# Binder substitutions against a DUF3850 domain-containing protein

The target is a DUF3850 domain-containing protein.

Target sequence: MATHGLKIQEQYADAVLNGTKTFEIRKNDRGYKVGDEIVFDVVTNEGYAVGEAARHPLNGEVYRIDYILDDFEGLAQKYVALAISKVDE

Starting minibinder: MKNLPPKAFEARARLILAIAEEIALLRRQGRDSEMAPFREAIIKLSKEAIEAIKEKGVLKEERERLEKALKELEQ

Computed backbone of the complex, before any changes:
């Protein structure tokens, strides 16, 4: 089991936290596996953890990868879709 | 897809549905550039998922939602 730190722009962070967005699409550059964990770092559009992004409640919350869709064909780069759920307590 | 164990089948179908509905939502909002590269791939996966779901006779509600989202993606 591995834990991945992933940046997420603050405009999407609310949807992940409240459960309306249940997936993430990422470049397949980290060897994601089902059962791995994700910890999000909320950032501004410029990619900095400052201001309200640094204070966003999603920061430090742990999510688990429940399923990986890795057969996106026809793209110039390889991507995966990660089905995620919040790890409580 | 149709040969997946039941839990994996459901997880895959629901993930494809979630992505398709997100793309459809963004297109209705005029924000589809964020997911535009994935549109064709999700259309293909959605068609394959719909066929597999029909063959297995399960997940009727998800299939109907996916068919609706697919129509929007192909517009």
């Amino acid at each position: 089991m591995a834990t991945h730190g992933l940046k997420i722009q603050e405009q999407y962070a609310d949807a992940v936290l409240n459960g309306t967005k249940t997936f993430e699409i990422r470049k397949n550059d980290r060897g994601y596996k089902v059962g791995d964990e994700i910890v999000f770092d909320v950032v501004t559009n410029e990619g900095y953890a400052v201001g309200e992004a640094a204070r966003h409640p999603l920061n430090g919350e742990v999510y688990r990868i429940d399923y990986i869709l890795d057969d996106f064909e026809g793209l110039a780069q390889k991507y995966v879709a990660l089905a995620i759920s919040k790890v409580d307590e | 897809m149709k040969n997946l164990p039941p839990k994996a089948f459901e997880a895959r179908a629901r993930l494809i549905l979630a992505i398709a509905e997100e793309i459809a939502l963004l297109r209705r909002q005029g924000r589809d550039s964020e997911m535009a590269p994935f549109r064709e791939a999700i259309i293909k996966l959605s068609k394959e998922a719909i066929e597999a779901i029909k063959e297995k006779g399960v997940l009727k509600e998800e299939r109907e939602r996916l068919e609706k989202a697919l129509k929007e993606l192909e517009q």

All structures and binding effects described here come from computation, with none measured by experiment.

## Mutant 1

What do A18→V in the binder's first helix and E34→S in its second do to the starting design?

Prediction: The mutant ranks about the same. V18 rests against target F23 as alanine does, while S34 gives up glutamate's hydrogen bond to target Y12, suggesting that this bond is dispensable. The starting design remains the template, the best so far and the base for further substitutions.

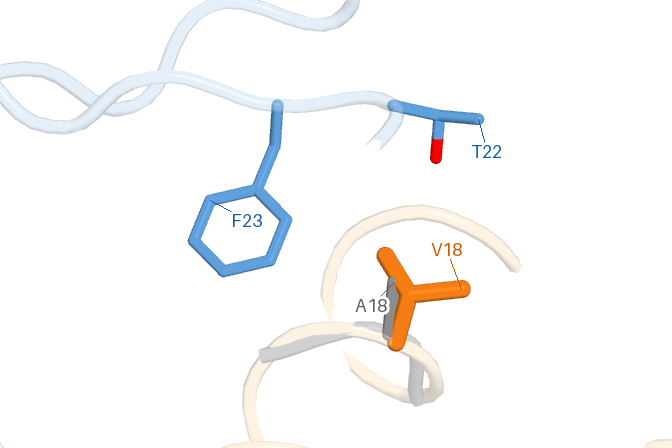
A18→V beside target T22 and F23, with the old side chain gray, the new one orange and target residues blue. These views use one predicted model apiece and draw its polar contacts as dashes; the text counts only contacts that most of the models share.

## Mutant 2

What if E34→S is paired with A11→L in helix 1?

Prediction: Predicted affinity is higher, and both substitutions enter the template. Leucine keeps alanine's contact with target Y67 and extends to D66, while binder E22 gains a salt bridge to target K21. S34 again has no steady partner, so leucine's reach is the likelier cause, though neither substitution is tested alone.

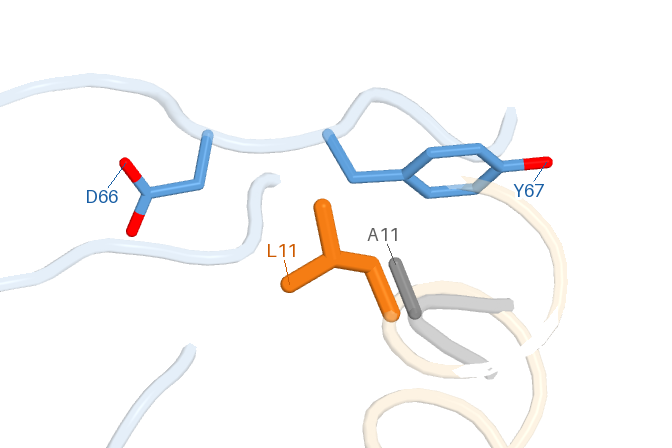
A11→L with target D66 and Y67.

## Mutant 3

Does P37→E in helix 2 make a difference?

Prediction: The ranking holds about level, and the template keeps proline. P37 only grazes target L75, and glutamate merely brushes L75 and Y79. This position seems too peripheral to matter much.

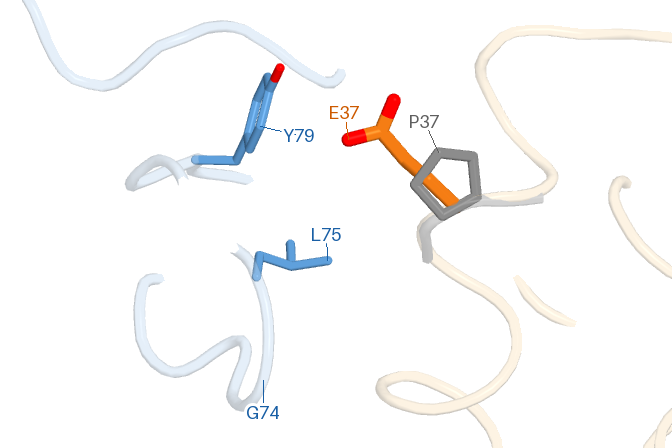
P37→E near target G74, L75 and Y79.

## Mutant 4

How does the larger side chain of L11→W fare?

Prediction: It ranks worse than the template. Tryptophan retains leucine's contacts with target D66 and Y67 and adds A83, so lost contacts do not explain the drop. The rigid ring system may simply fit less comfortably.

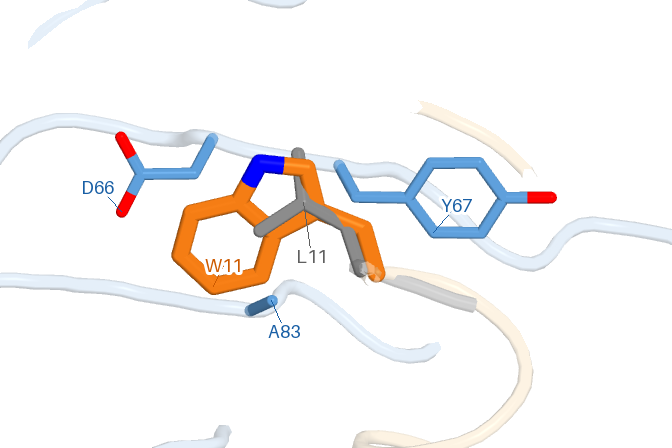
L11→W with target D66, Y67 and A83.

## Mutant 5

What follows from shortening two helix 1 side chains with L11→V and E22→N?

Prediction: Predicted affinity is far lower. Valine still meets target Y67 but falls short of D66. Asparagine stays against target F23 but, being neutral, cannot keep the salt bridge to K21. Either loss could contribute, and both residues also favor helices less than those they replace.

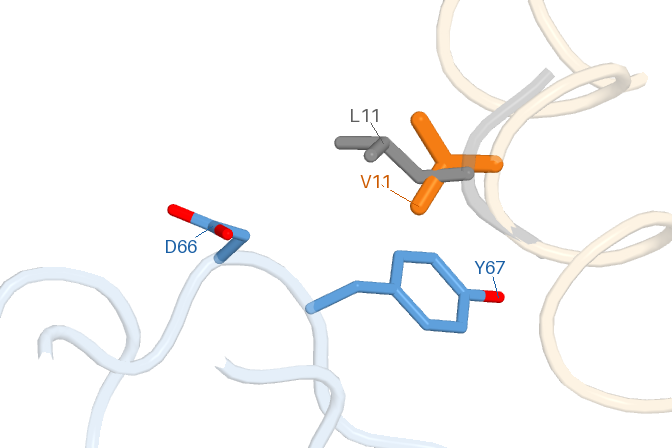
L11→V with target D66 and Y67.

## Mutant 6

What happens when L11→F and L15→Y put two rings on helix 1?

Prediction: The mutant ranks far worse, and no reliable binding arrangement emerges. In the template, L11 lies against target D66 and Y67, and L15 nestles among target F23, Y67, L69, A81 and A83. A bulky tyrosine with a polar tip may not fit that hydrophobic patch, but phenylalanine could share the blame.

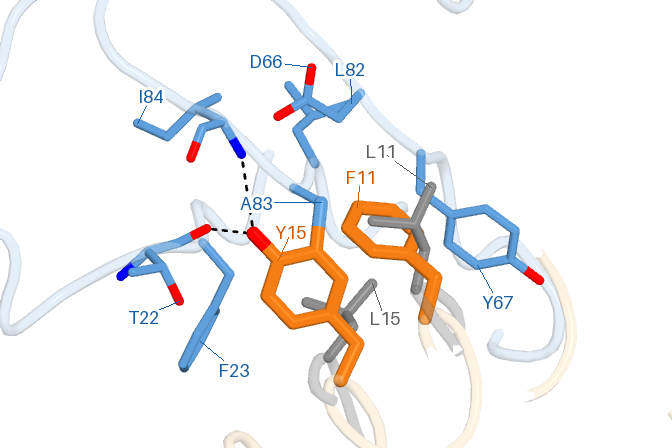
L15→Y and L11→F near target F23, D66, Y67 and A83.

## Mutant 7

How do R12→F in helix 1 and F38→W in helix 2 affect the complex?

Prediction: They are predicted to destabilize it greatly. F12 lies against target Y67 and L69 but lacks arginine's hydrogen bond to Y67 and salt bridge to D71. W38 keeps target I25 and Y79 while trading F72 for L75, and binder I16 and L45 both leave target L69. Lost polar bonds and disturbed packing are both plausible causes.

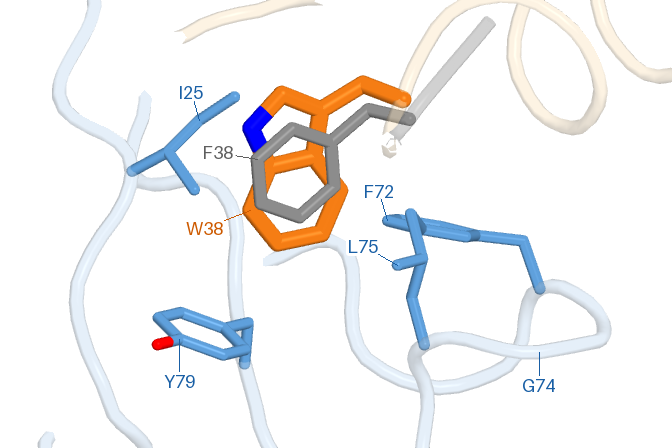
F38→W among target I25, F72, L75 and Y79.

## Mutant 8

What about the closer chemical matches L15→I and F38→Y?

Prediction: Predicted affinity is lower. Isoleucine keeps all of leucine's partners and adds target L82, but binder I16 loses target L69. Y38 holds target I25 and F72 and loses Y79. The shifted branch or the added hydroxyl may upset a close hydrophobic fit.

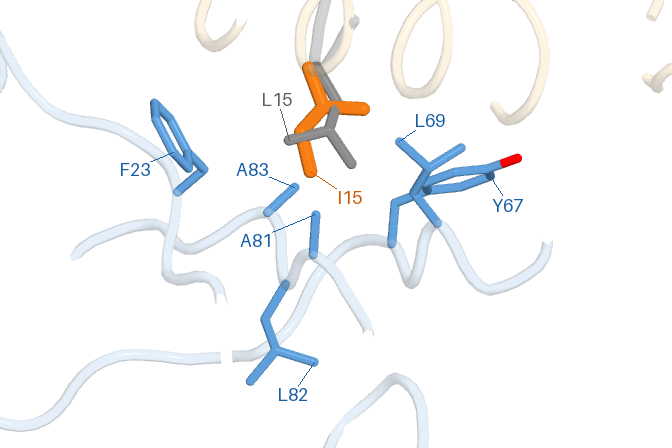
L15→I among target F23, Y67, L69, A81, L82 and A83.

## Mutant 9

Where does the pair E22→Q and F38→L rank?

Prediction: It ranks far worse than the template. Glutamine stays on target F23 without the salt bridge to K21, and leucine keeps target I25 and F72 but misses Y79. Binder M35 and I42 also lose touch with target I25 and F72, respectively. Lost charge pairing, looser helix 2 packing or both may be responsible.

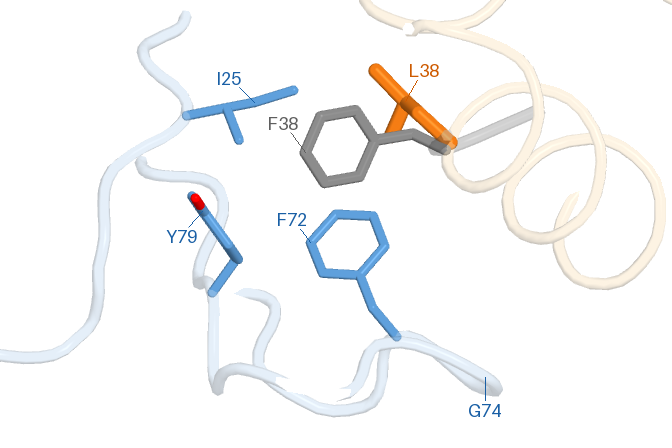
F38→L with target I25, F72 and Y79.

## Mutant 10

What does E22→F do on its own?

Prediction: It is predicted to stabilize the complex, and F22 joins the template. Glutamate touches target F23 and pairs with K21, whereas the ring spreads across target Y12, A15, T20, K21 and F23. Burying this broad surface apparently outweighs the salt bridge.

Nearby, binder R31 gains a hydrogen bond to target Q11, and binder R12 and M35 meet target L69 and F23, respectively. Some contacts lapse, including that of binder L11 with target D66.

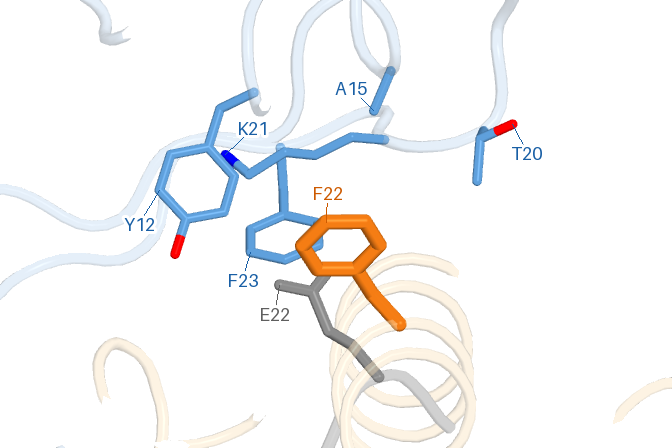
E22→F among target Y12, A15, T20, K21 and F23.

## Mutant 11

What is the effect of F22→I, an aliphatic side chain in place of the ring?

Prediction: Predicted affinity is much lower. Of the ring's partners, isoleucine retains only target F23, and binder R31 loses its bond to target Q11. Hydrophobicity alone seems insufficient without the ring's reach and flat shape.

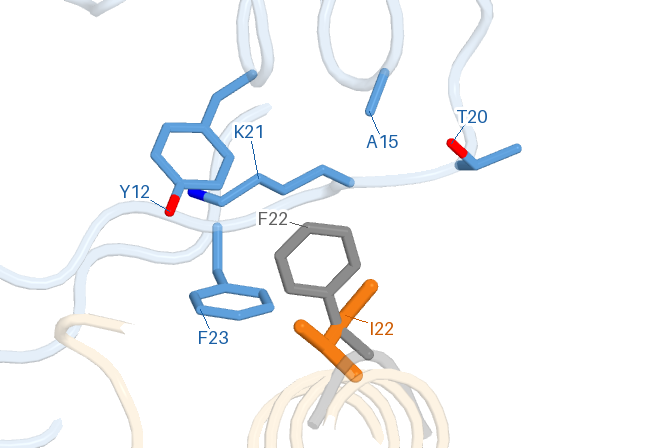
F22→I with target Y12, A15, T20, K21 and F23.

## Mutant 12

How does helix 1 respond to R12→H with I19→V?

Prediction: The ranking is essentially unchanged, and the template stays. Histidine preserves the hydrogen bond to target Y67 and the packing against Y67 and L69, but not the salt bridge to D71. Valine keeps target F23 and loses I25. Neither lost contact appears essential here.

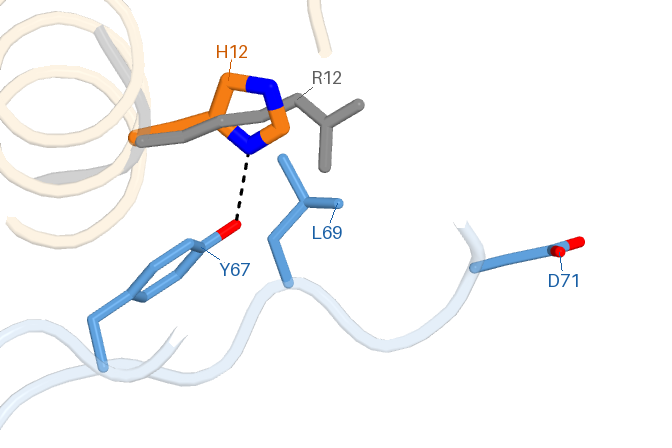
R12→H with target Y67, L69 and D71.

## Mutant 13

What comes of placing P37→M and A41→M on helix 2?

Prediction: Predicted affinity is about the same, so neither is kept. M37 settles against target Y79, where proline only skims L75, and M41 adds target E73 to alanine's contact with F72. Binder R12 meanwhile loses its hydrogen bond to target Y67. Extra contact at this edge may be worth little, or that loss may offset it.

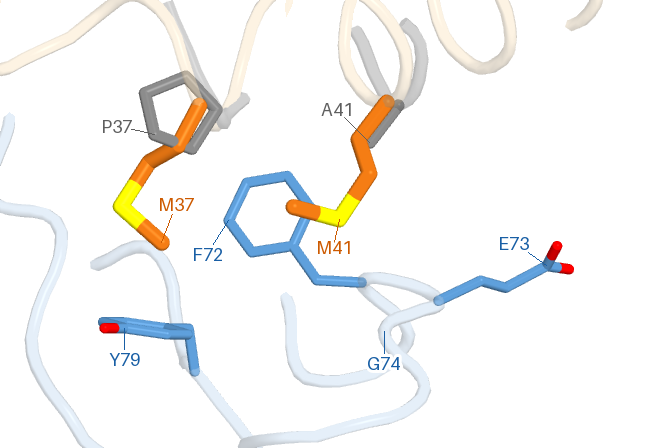
A41→M and P37→M near target F72, E73, G74 and Y79.

## Mutant 14

Does R31→N, in the loop between the helices, matter?

Prediction: The mutant ranks alongside the template without replacing it. Arginine donates a hydrogen bond to target Q11, which the shorter asparagine hardly reaches. That bond probably contributes little, as is common where water competes for polar groups.

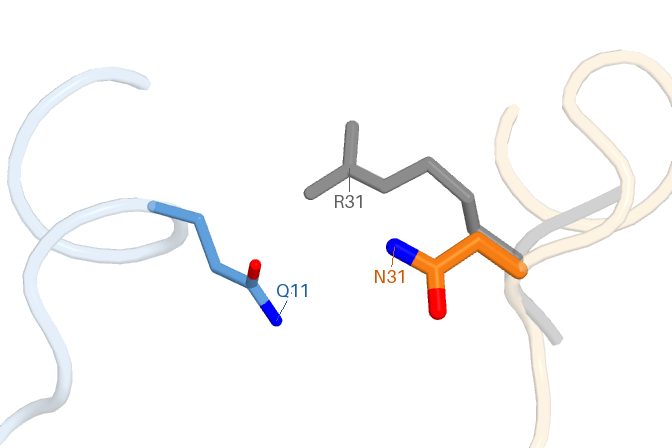
R31→N beside target Q11.

## Mutant 15

How about M35→V in helix 2?

Prediction: Predicted stability hardly changes, and methionine stays. M35 leans on target F23, while valine makes no lasting target contact. With binder L15, I19 and F22 also covering that ring in the template, methionine may be redundant.

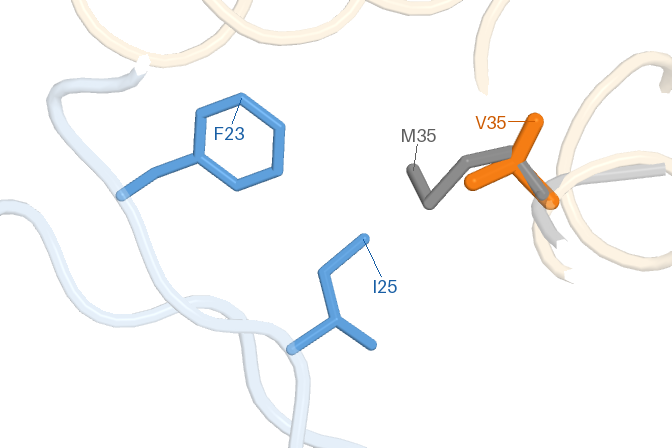
M35→V near target F23 and I25.

## Mutant 16

What does the small, polar side chain of F22→S bring?

Prediction: It is predicted to destabilize the complex. Serine touches only target F23, giving up Y12, A15, T20 and K21, which again points to the value of covering that surface. The contacts do not explain why serine costs less than isoleucine.

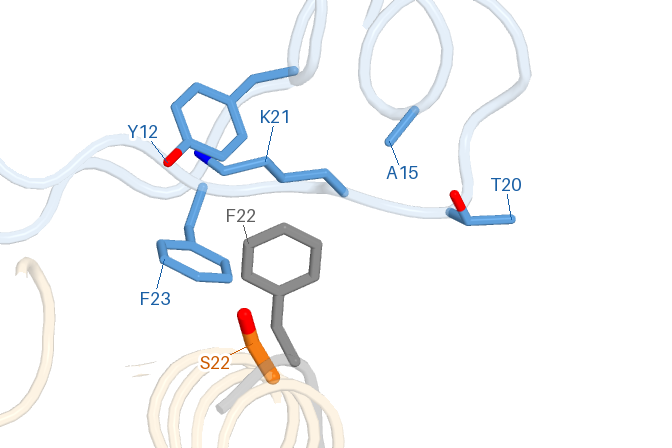
F22→S with target Y12, A15, T20, K21 and F23.

## Mutant 17

What results from F22→W together with L45→E in helix 2?

Prediction: The pair ranks about even with the template and is not adopted. Tryptophan covers the same target residues as phenylalanine. E45 abandons leucine's packing on target L69 and F72 and sits near the like-charged D71, while binder R12, L15 and I16 lose L69 too. Both substitutions may be tolerated, or a gain from tryptophan may mask a cost from glutamate.

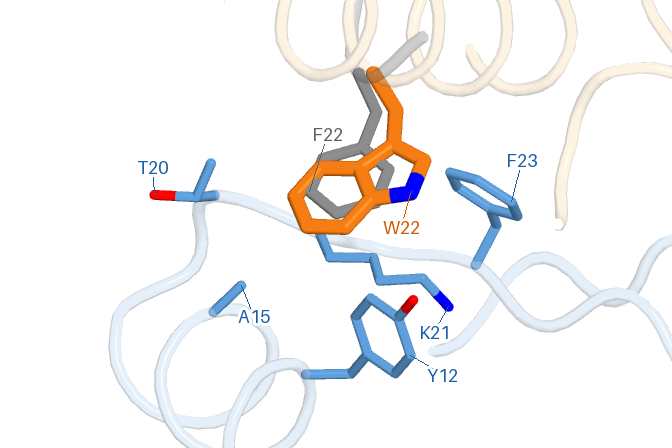
F22→W among target Y12, A15, T20, K21 and F23.

## Mutant 18

What changes with the polar substitution L11→Q?

Prediction: Predicted affinity stays similar, and leucine is retained. Glutamine lies against target Y67 as leucine does and adds a hydrogen bond to the backbone of D66, while binder R12 loses its bond to Y67. Moderate length and flexibility may matter more here than hydrophobicity.

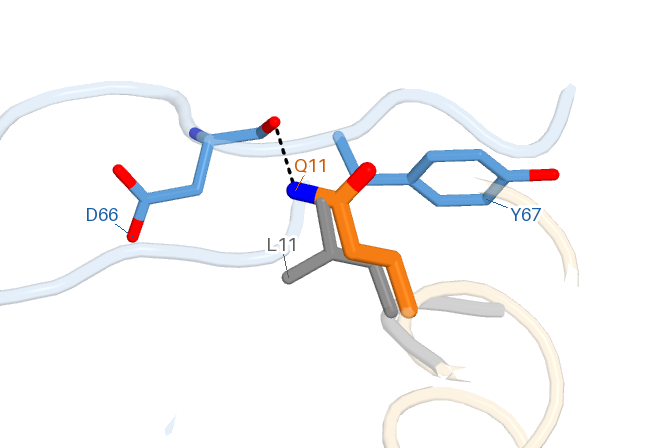
L11→Q with target D66 and Y67.

## Mutant 19

How does R12→H fare when its helix 1 partner is A18→L?

Prediction: This mutant ranks far worse, and its placement on the target is uncertain. In the template, R12 bonds to target Y67 and D71, and A18 just skirts target T22 and F23. Because histidine is tolerated in mutant 12, crowding by leucine is the likelier problem, although the combination itself could be at fault.

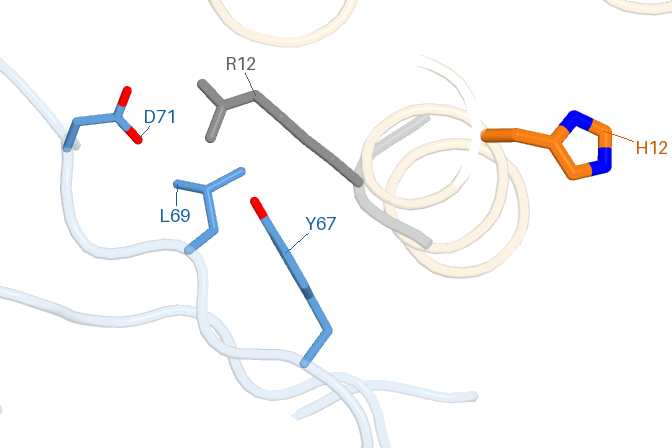
R12→H with target Y67, L69 and D71, shown with the mutant laid onto the template's pose.

## What the predictions favor

The best design is mutant 10, carrying A11→L, E34→S and E22→F. It ranks far better than the start, and its interface is modelled with confidence.

Final sequence: MKNLPPKAFELRARLILAIAEFIALLRRQGRDSSMAPFREAIIKLSKEAIEAIKEKGVLKEERERLEKALKELEQ

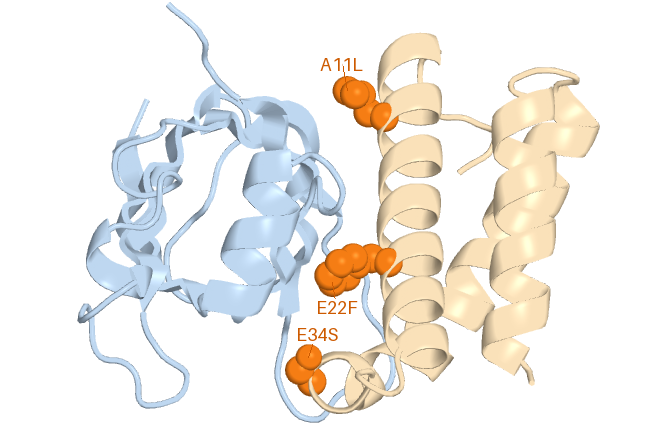
The whole final complex, with the target pale blue, the binder pale orange and side chains that differ from the start as orange spheres.

The predictions favor a mostly hydrophobic interface. Binder L15, I16 and I19 cover the target strands around F23, I25, Y67 and L69, while binder F38 meets target I25, L75 and Y79. Leucine at 15 and phenylalanine at 38 are the safest choices: every mutant replacing either ranks worse, though always with a second substitution present.

The clearest preference is for an aromatic ring at binder position 22, spanning target Y12, A15, T20, K21 and F23. Phenylalanine is favored and tryptophan appears compatible, whereas isoleucine and serine lower predicted affinity. Binder position 11 suits a medium, flexible side chain against target Y67, such as leucine or glutamine. Position 12 seems to suit arginine or, in some contexts, histidine, both able to pack against and hydrogen-bond to that tyrosine.

Binder positions 31, 34, 35, 37 and 41 look more forgiving, even though S34 does hydrogen-bond to target Y12 in the final model. The predictions argue against tryptophan at binder position 11 and, more tentatively, against added bulk at 15 or anything larger than valine at 18.